# Fitting an antibody to a tail fiber protein

The target is a tail fiber protein, possibly just one domain of it. The site poses a mixed chemical problem: its strands and loops set greasy side chains beside charges of both signs and exposed backbone. A binder must cover the greasy surface while giving buried polar groups hydrogen-bond partners. All structures and binding outcomes here are computed, with no affinity measurements behind them.

Target sequence: MIERENVNVMVELGDRVKVDNPVDLQLKLNQLGQRLVDRLPTGYNVKLVRDGQFSFLLGIISQRGIVEQQFGIQWNPVSKFVTWAGVL

Starting antibody Fv: VH: QVQLQQSGDDLVKPGASVKLSCKASGYTFTDSPMDWIKQRPGQGLEWIGRIYPSNGETYYNEIFKGKATLTVDISSSTAYIQLSSLSSEDSAVYFCARGSQLSGYLQYWGQGTSVTVSS VL: DIQMTQSPASLSASVGETVTITCRTSGDIRGYLAWYQQKQGKSPQLLVYNAKNLADGVPSRFSGSGSVTQYTLKISSLQPEDFGNYYCQHYTLLSSTFGGGTKVEIK

Backbone model:
């Protein structure tokens, strides 16, 4: 079970991501995923899945392969910001 | 309005393969995952797998690996399931269902395709 | 590997009664659970998503509740059109699992 403090940090890291060009979405979100992995307990991983043109799911996966938390990520083509859903 | 139109029912011989289709309309096909669900007569729902049409990634229930293959044709907004090496246990109704964007609950379901494996 | 246990397997109730269906999970699923109704010969229909949210067009006599490992679908003032099968579903970005189902019969 990931700690509440780690979840709060993950939300804060994601809240202000601006992406000017949509071709960079995958790269920037992969970089965010790596930053989140660096703050997780040993053996935890992050999985990023693109489920639409501007939408992704990011899953936090335990050492045992269980998805312990996941987030919806949506890029707004007008504001250029990424937003998060499904966070506690 | 979102519609998922599935292919017609099939009667097939044991050992054969069948490919079922699910044509989507009323939404951007690449903006949501597509799930496939099996239901044998008088029994419950059994999740087969999910495909993300945006990039073709697939995820399977372990018991269907080697049995089911999920694909999409983006140009026709159609999802497919291929079932191989058919036996009587594969006789069932197969549903496609559109997953919600940014989640995984299934808001829209096709009408189902009945597959009967003859003896 | 989250296991789902749905109970009861069947129940009978009179019109106007309140019934409760429970789904228990082997681990914390953080509210990523939906409920479906399936009438004989038809496709399932979404009732509740994310544990507590009523889907569009679903009567308010249906409600979902629960957290962590125990989730409940409540049908208040049961109507004749409510008979059928009910399923819970746990979902993640990688997989999905259905409960075993509950058959609701109207007396």
């Amino acid at each position: 079970m990931i700690e509440r403090e780690n979840v709060n940090v993950m939300v804060e890291l994601g809240d202000r991501v601006k992406v000017d060009n949509p071709v960079d979405l995958q790269l920037k979100l992969n970089q965010l995923g790596q930053r989140l992995v660096d703050r997780l307990p040993t053996g935890y991983n992050v999985k990023l899945v693109r489920d639409g043109q501007f939408s992704f799911l990011l899953g936090i996966i335990s050492q045992r392969g269980i998805v312990e938390q996941q987030f919806g990520i949506q890029w707004n083509p007008v504001s250029k910001f990424v937003t998060w859903a499904g966070v506690l | 309005q979102v519609q998922l139109q599935q292919s017609g029912d099939d009667l097939v011989k044991p050992g054969a393969s069948v490919k079922l289709s699910c044509k989507a309309s009323g939404y951007t096909f690449t903006d949501s995952p597509m799930d496939w669900i099996k239901q044998r007569p008088g029994q419950g729902l059994e999740w087969i797998g999910r495909i993300y049409p945006s990039n073709g990634e697939t995820y399977y229930n372990e018991i269907f690996k080697g049995k089911a293959t999920l694909t999409v044709d983006i140009s026709s907004s159609t999802a497919y399931i291929q079932l191989s090496s058919l036996s009587s246990e594969d006789s069932a109704v197969y549903f496609c269902a559109r997953g919600s964007q940014l989640s995984g609950y299934l808001q829209y379901w096709g009408q189902g395709t009945s597959v009967t494996v003859s003896s | 590997d989250i296991q789902m246990t749905q109970s009861p397997a069947s129940l009978s109730a009179s019109v106007g009664e309140t019934v409760t269906i429970t789904c228990r999970t082997s681990g914390d699923i953080r509210g990523y659970l939906a409920w479906y109704q399936q009438k004989q010969g038809k496709s399932p229909q979404l009732l509740v998503y994310n544990a507590k949210n009523l889907a569009d067009g679903v009567p308010s006599r249906f409600s979902g509740s629960g957290s962590v490992t125990q989730y409940t679908l409540k049908i208040s003032s049961l109507q004749p059109e409510d008979f059928g099968n009910y399923y819970c579903q746990h979902y993640t970005l990688l997989s999905s699992t259905f409960g075993g189902g509950t058959k609701v019969e109207i007396k």

Numbering is sequential along each chain. Antibody residues are marked VH or VL, and unmarked residues belong to the target. Each variant is built from and compared with the reference, the best design so far.

## Variant 1

VL arginine 30 goes to histidine and VL leucine 93 to isoleucine. The predicted effect is strongly negative. In the reference, VL Arg30 hydrogen-bonds to Gln69 and the Glu68 backbone, while VL Leu93 nestles among Val49, Leu57 and Val67. The variant cannot be placed reliably, so its contacts are unknown.

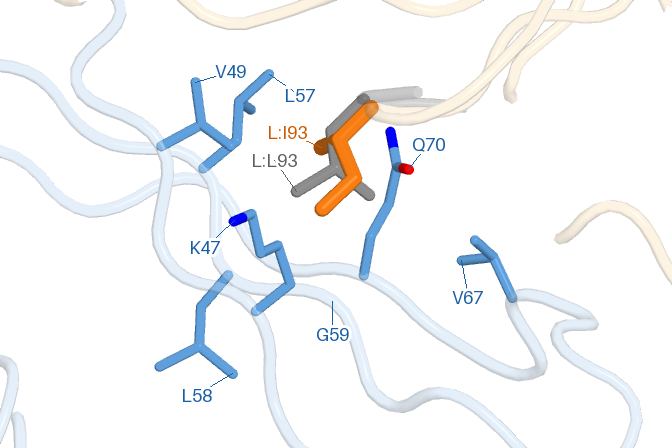
VL leucine 93 to isoleucine near Val49, Leu57 and Val67, with the old side chain gray, the new one orange and the target blue. The close-ups each come from a single predicted structure, whose polar contacts are dashed; the discussion ignores those that don't recur across predictions.

## Variant 2

The swaps are VH serine 54 to glutamine, VL tyrosine 32 to glutamate and VL leucine 93 to methionine. Their predicted effect is large and negative. No dependable binding geometry emerges. VL Tyr32 normally lies against Gln70 and bonds to its backbone; glutamate may be costly to bury there.

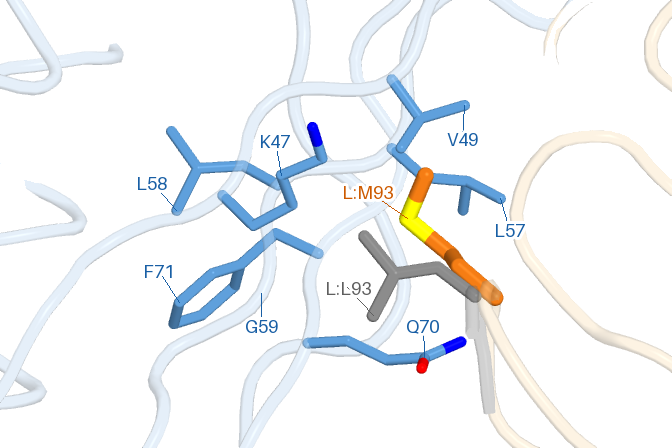
VL leucine 93 to methionine, overlaid on the reference pose near Val49, Leu57 and Phe71.

## Variant 3

VH serine 32 becomes glutamine, VH serine 54 glycine and VH tyrosine 59 histidine. The predicted effect is sharply negative. The original serines hydrogen-bond to the backbone of Asp51 and Arg50, respectively, while VH Tyr59 only grazes the target. With the variant's placement uncertain, no single cause stands out.

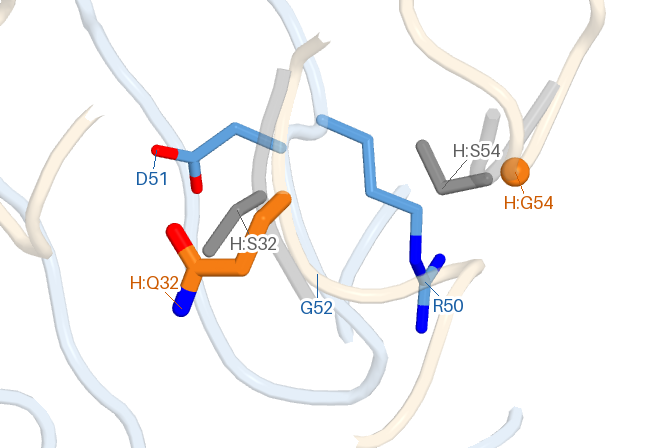
VH serine 54 to glycine and serine 32 to glutamine, overlaid on the reference pose beside Arg50 and Asp51.

## Variant 4

Changing VH serine 54 to glutamine and VL leucine 94 to glutamine has a strongly negative predicted effect. The model offers no trustworthy complex. VL Leu94 ordinarily rests on Val67, a greasy contact that a polar amide probably serves less well.

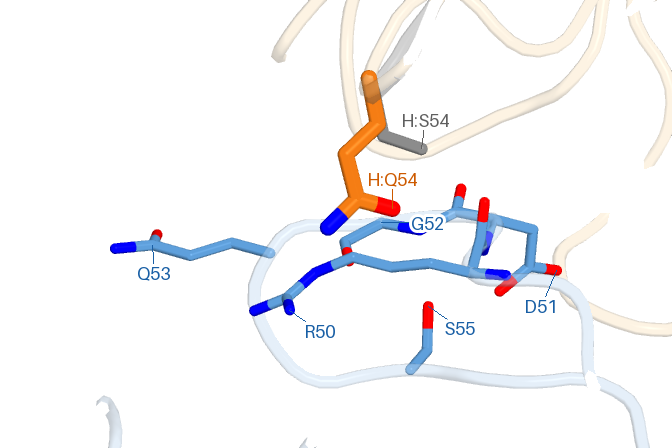
VH serine 54 to glutamine, overlaid on the reference pose near Arg50, Gly52 and Gln53.

## Variant 5

This variant takes VH tyrosine 52 to glycine, VH serine 54 to glycine and VH serine 103 to leucine. The predicted effect is heavily negative. Its orientation is unresolved. Glycine cannot replace the VH Tyr52 ring covering Val49, Asp51 and Leu57, and paired glycines may loosen the loop.

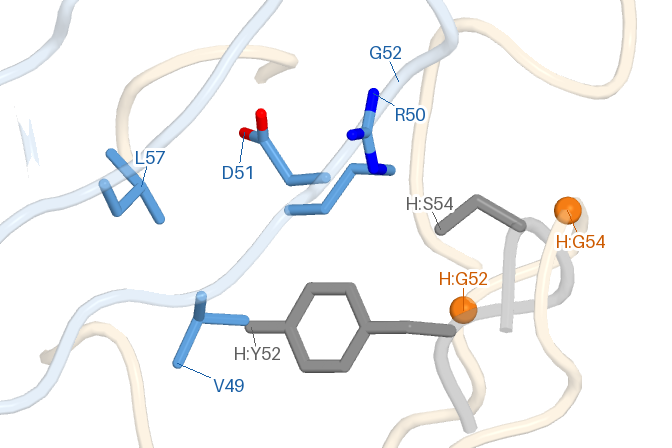
VH tyrosine 52 and serine 54 to glycine, near Val49, Arg50 and Leu57.

## Variant 6

VH threonine 30 goes to serine, VH proline 33 to aspartate and VL leucine 93 to isoleucine. A large negative effect is predicted. VL Ile93 keeps most of leucine's contacts. VH Asp33 gains a backbone hydrogen bond to Asp51 but brings like charges together, a plausible penalty. The bonds from VH Ser32 to Asp51 and VH Gln101 to Ser55 disappear.

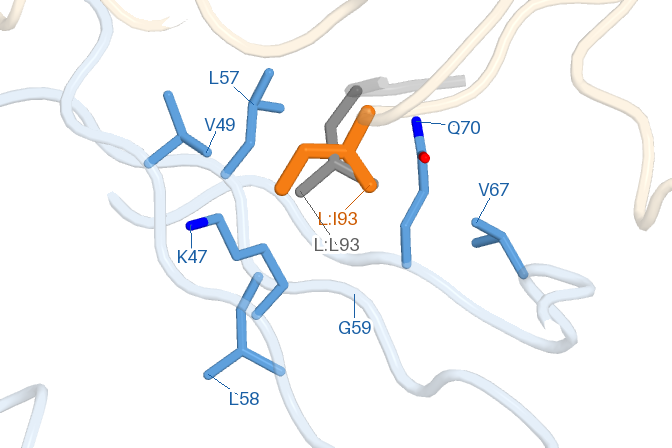
VL leucine 93 to isoleucine among Lys47, Val49, Leu57 and Val67.

## Variant 7

With VH aspartate 31 to glycine, VH tyrosine 52 to arginine and VH leucine 102 to valine, the predicted effect is steeply negative. No arrangement is convincing. Glycine lacks the carboxylate that bonds to the Gln53 backbone, arginine puts charge beside Val49 and Leu57, and valine may fall short of Ser55, Gly72 and Gln74.

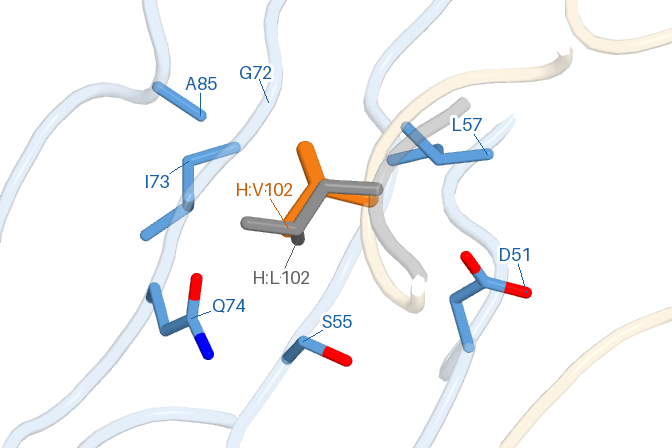
VH leucine 102 to valine beside Ser55, Gly72 and Gln74.

## Variant 8

Here the swaps are VL arginine 30 to leucine, VL tyrosine 32 to serine and VL leucine 94 to tyrosine. The predicted effect is negative by a wide margin. The fit is too uncertain to inspect, but leucine cannot make arginine's side-chain hydrogen bonds, and serine offers Gln70 little cover.

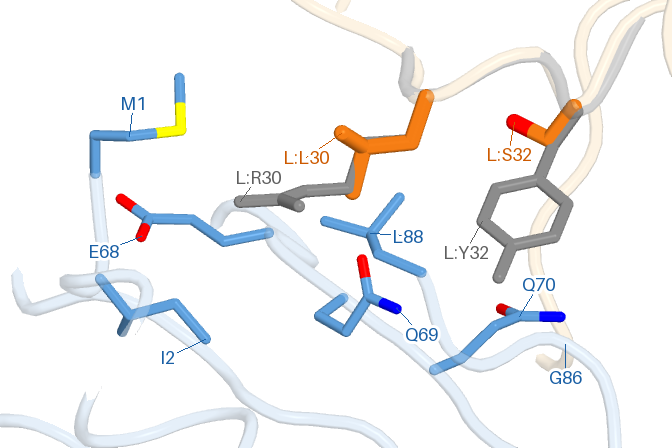
VL arginine 30 to leucine and tyrosine 32 to serine, overlaid on the reference pose near Glu68, Gln69 and Gln70.

## Variant 9

VH aspartate 31 becomes methionine, VH glutamate 57 isoleucine and VL arginine 30 glutamine. Together they have a markedly negative predicted effect. The complex is poorly defined. Each swap removes a charge, possibly weakening polar contacts around Gln53, Lys47 and Glu68, respectively.

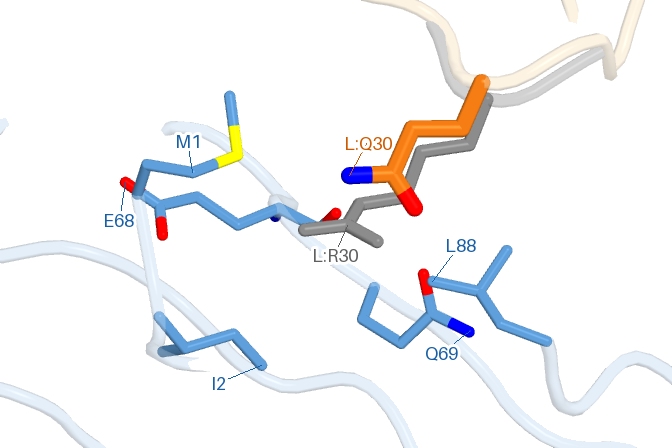
VL arginine 30 to glutamine, overlaid on the reference pose beside Glu68 and Gln69.

## Variant 10

VH serine 54 goes to tyrosine, VH serine 103 to phenylalanine and VL tyrosine 32 to phenylalanine. The predicted effect is positive, making this the new reference.

Where serine made only glancing contact, VH Phe103 lies against Leu57, Gln70, Phe71 and Gly72, and its backbone bonds to Asp51. VH Tyr54 keeps the bond to the Arg50 backbone and reaches Val49. VL Phe32 still covers Gln70, without tyrosine's hydrogen bond. Salt bridges join VH Asp31 to Arg50 and VH Glu57 to Lys47. Greater burial of greasy surface probably helps, though the swaps' shares cannot be separated.

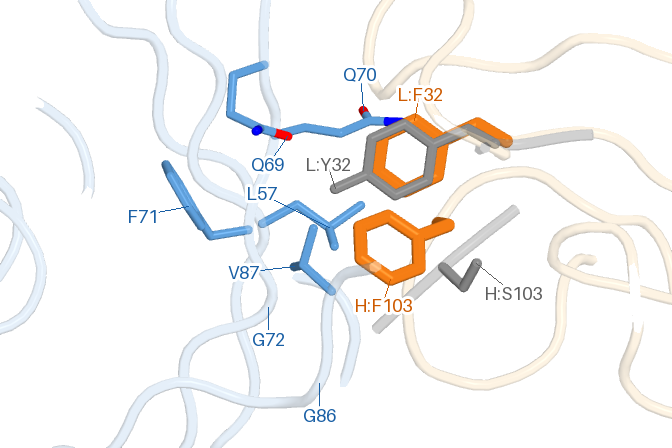
VH serine 103 and VL tyrosine 32 to phenylalanine, near Leu57, Gln70 and Phe71.

## Variant 11

Taking VH tyrosine 54 to serine, VH phenylalanine 103 to glutamine and VL arginine 30 to asparagine gives a negative predicted effect. VL Asn30 still bonds to the Glu68 backbone. VH Gln103 finds a backbone hydrogen bond to Gln70 but gives up the ring's packing, and VH Ser54 no longer reaches Val49. Polar contacts seem a poor trade for that coverage.

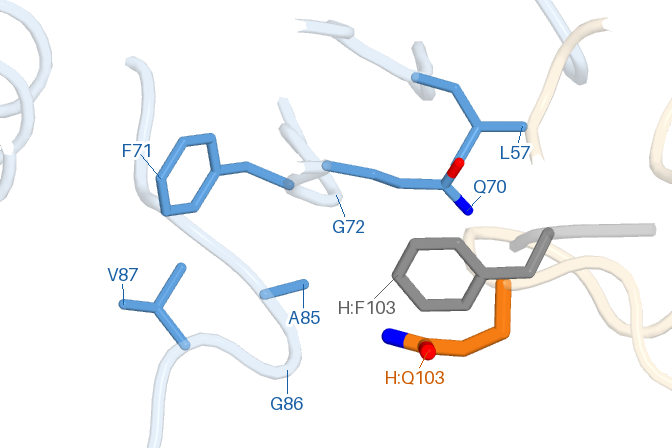
VH phenylalanine 103 to glutamine beside Leu57, Gln70 and Phe71.

## Variant 12

The swaps are VH tyrosine 54 to arginine, VL phenylalanine 32 to leucine and VL leucine 93 to isoleucine. The predicted effect is negative. Both VL positions largely keep their contacts. VH Arg54, however, sits close to Arg50 and may be repelled, while the salt bridge from VH Asp31 to Arg50 is lost.

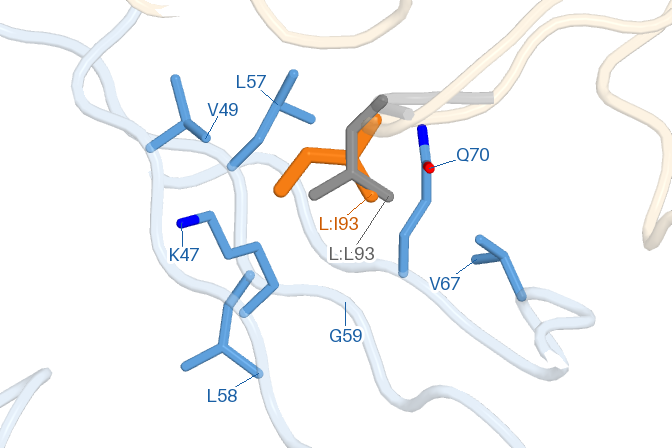
VL leucine 93 to isoleucine near Val49, Leu57 and Gln70.

## Variant 13

VH aspartate 31 becomes asparagine, VL glycine 31 tyrosine and VL leucine 93 arginine. The predicted effect is severely negative. No credible placement results. Asparagine cannot form the salt bridge with Arg50, and arginine would bring charge into the greasy patch around Val49 and Leu57, near the positive Lys47.

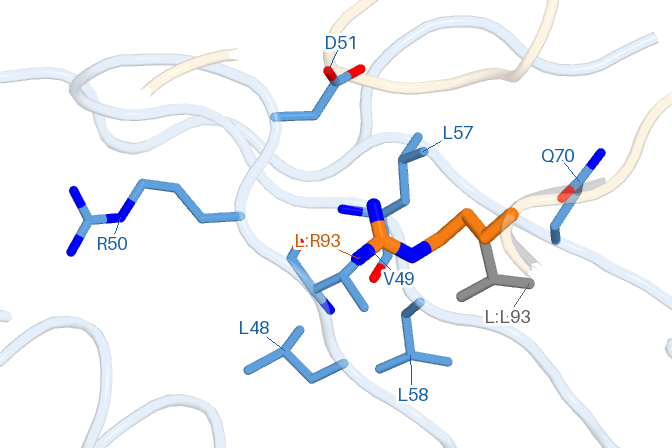
VL leucine 93 to arginine, overlaid on the reference pose near Val49 and Leu57.

## Variant 14

VH serine 32 goes to tyrosine, VH proline 33 to serine and VH glutamine 101 to arginine. The predicted effect is positive, and all three carry forward. These positions make faint contact at most, before and after, though VH Arg101 offers a complementary charge near Asp51. VH Tyr52 and VH Tyr54 gain packing, while VH Asp31 loses its salt bridge. The contacts do not clearly explain the gain.

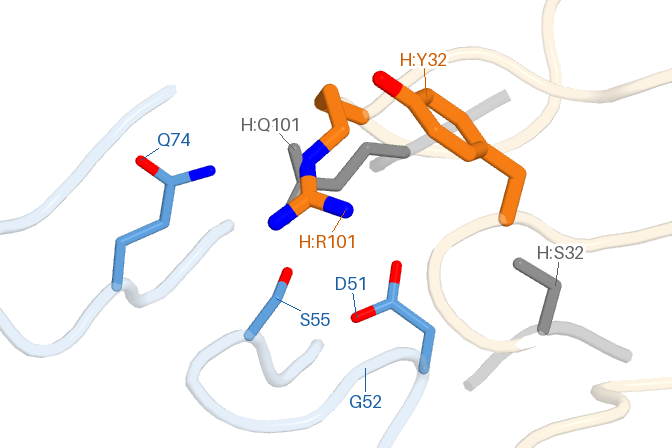
VH glutamine 101 to arginine and serine 32 to tyrosine, near Asp51, Ser55 and Gln74.

## Variant 15

Swapping VH glycine 104 to proline and VH glutamine 107 to glutamate has a positive predicted effect, and both are kept. Neither original residue contacts the target steadily, and of the replacements only VH Pro104 brushes it, at Leu57. Elsewhere, VH Tyr54 gains a hydrogen bond to Arg50. Proline may stiffen the loop carrying VH Phe103, but that is an inference.

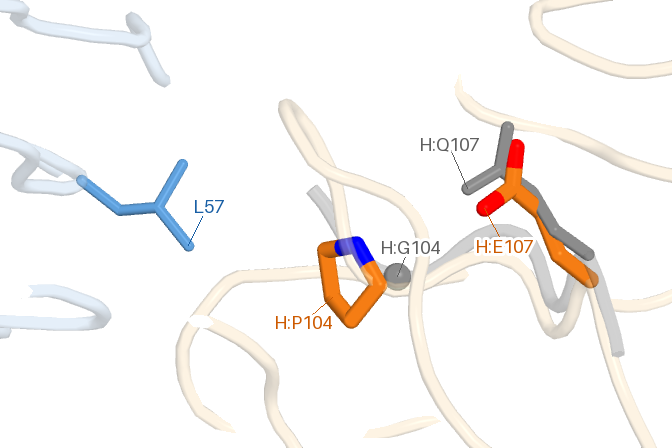
VH glycine 104 to proline and glutamine 107 to glutamate, with Leu57 shown.

## What this target wants

The best design combines the swaps of variants 10, 14 and 15. Its interface is modelled with confidence, and its predicted binding is far better than the starting antibody's.

Final sequence: VH: QVQLQQSGDDLVKPGASVKLSCKASGYTFTDYSMDWIKQRPGQGLEWIGRIYPYNGETYYNEIFKGKATLTVDISSSTAYIQLSSLSSEDSAVYFCARGSRLFPYLEYWGQGTSVTVSS VL: DIQMTQSPASLSASVGETVTITCRTSGDIRGFLAWYQQKQGKSPQLLVYNAKNLADGVPSRFSGSGSVTQYTLKISSLQPEDFGNYYCQHYTLLSSTFGGGTKVEIK

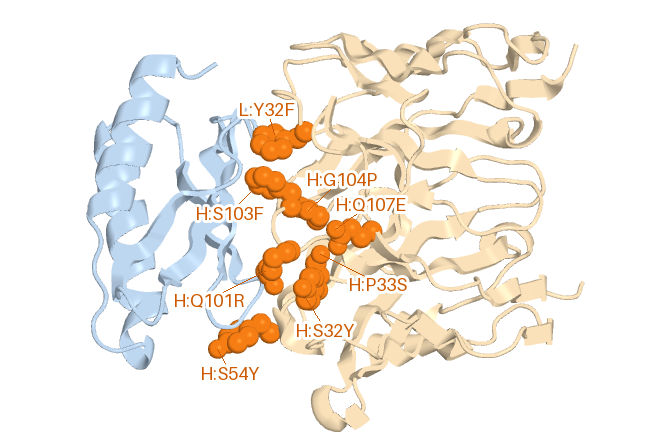
The final complex, with the target pale blue, the antibody pale orange and side chains that differ from the start as orange spheres.

The predictions favor a greasy core: leucine at VL 93 against Val49, Leu57 and Val67, leucine at VL 94 beside Val67, and phenylalanine at VH 103 against Leu57 and Phe71. Aromatic rings extend the cover, with VH Tyr52 over Val49, VH Tyr54 along Arg50 and VL Phe32 over Gln70.

Around this core, they favor matched polar partners. In the final model, VH Arg101 forms a salt bridge with Asp51, as VH Glu57 does with Lys47. VH Asp31 and VL Arg30 bond to the backbone of Gln53 and Glu68, respectively.

They disfavor like charges beside Arg50 or Asp51, polar or charged side chains in the core, and small replacements for the contacting rings. Because every variant combines swaps, these preferences remain patterns across designs, with no single swap's contribution established.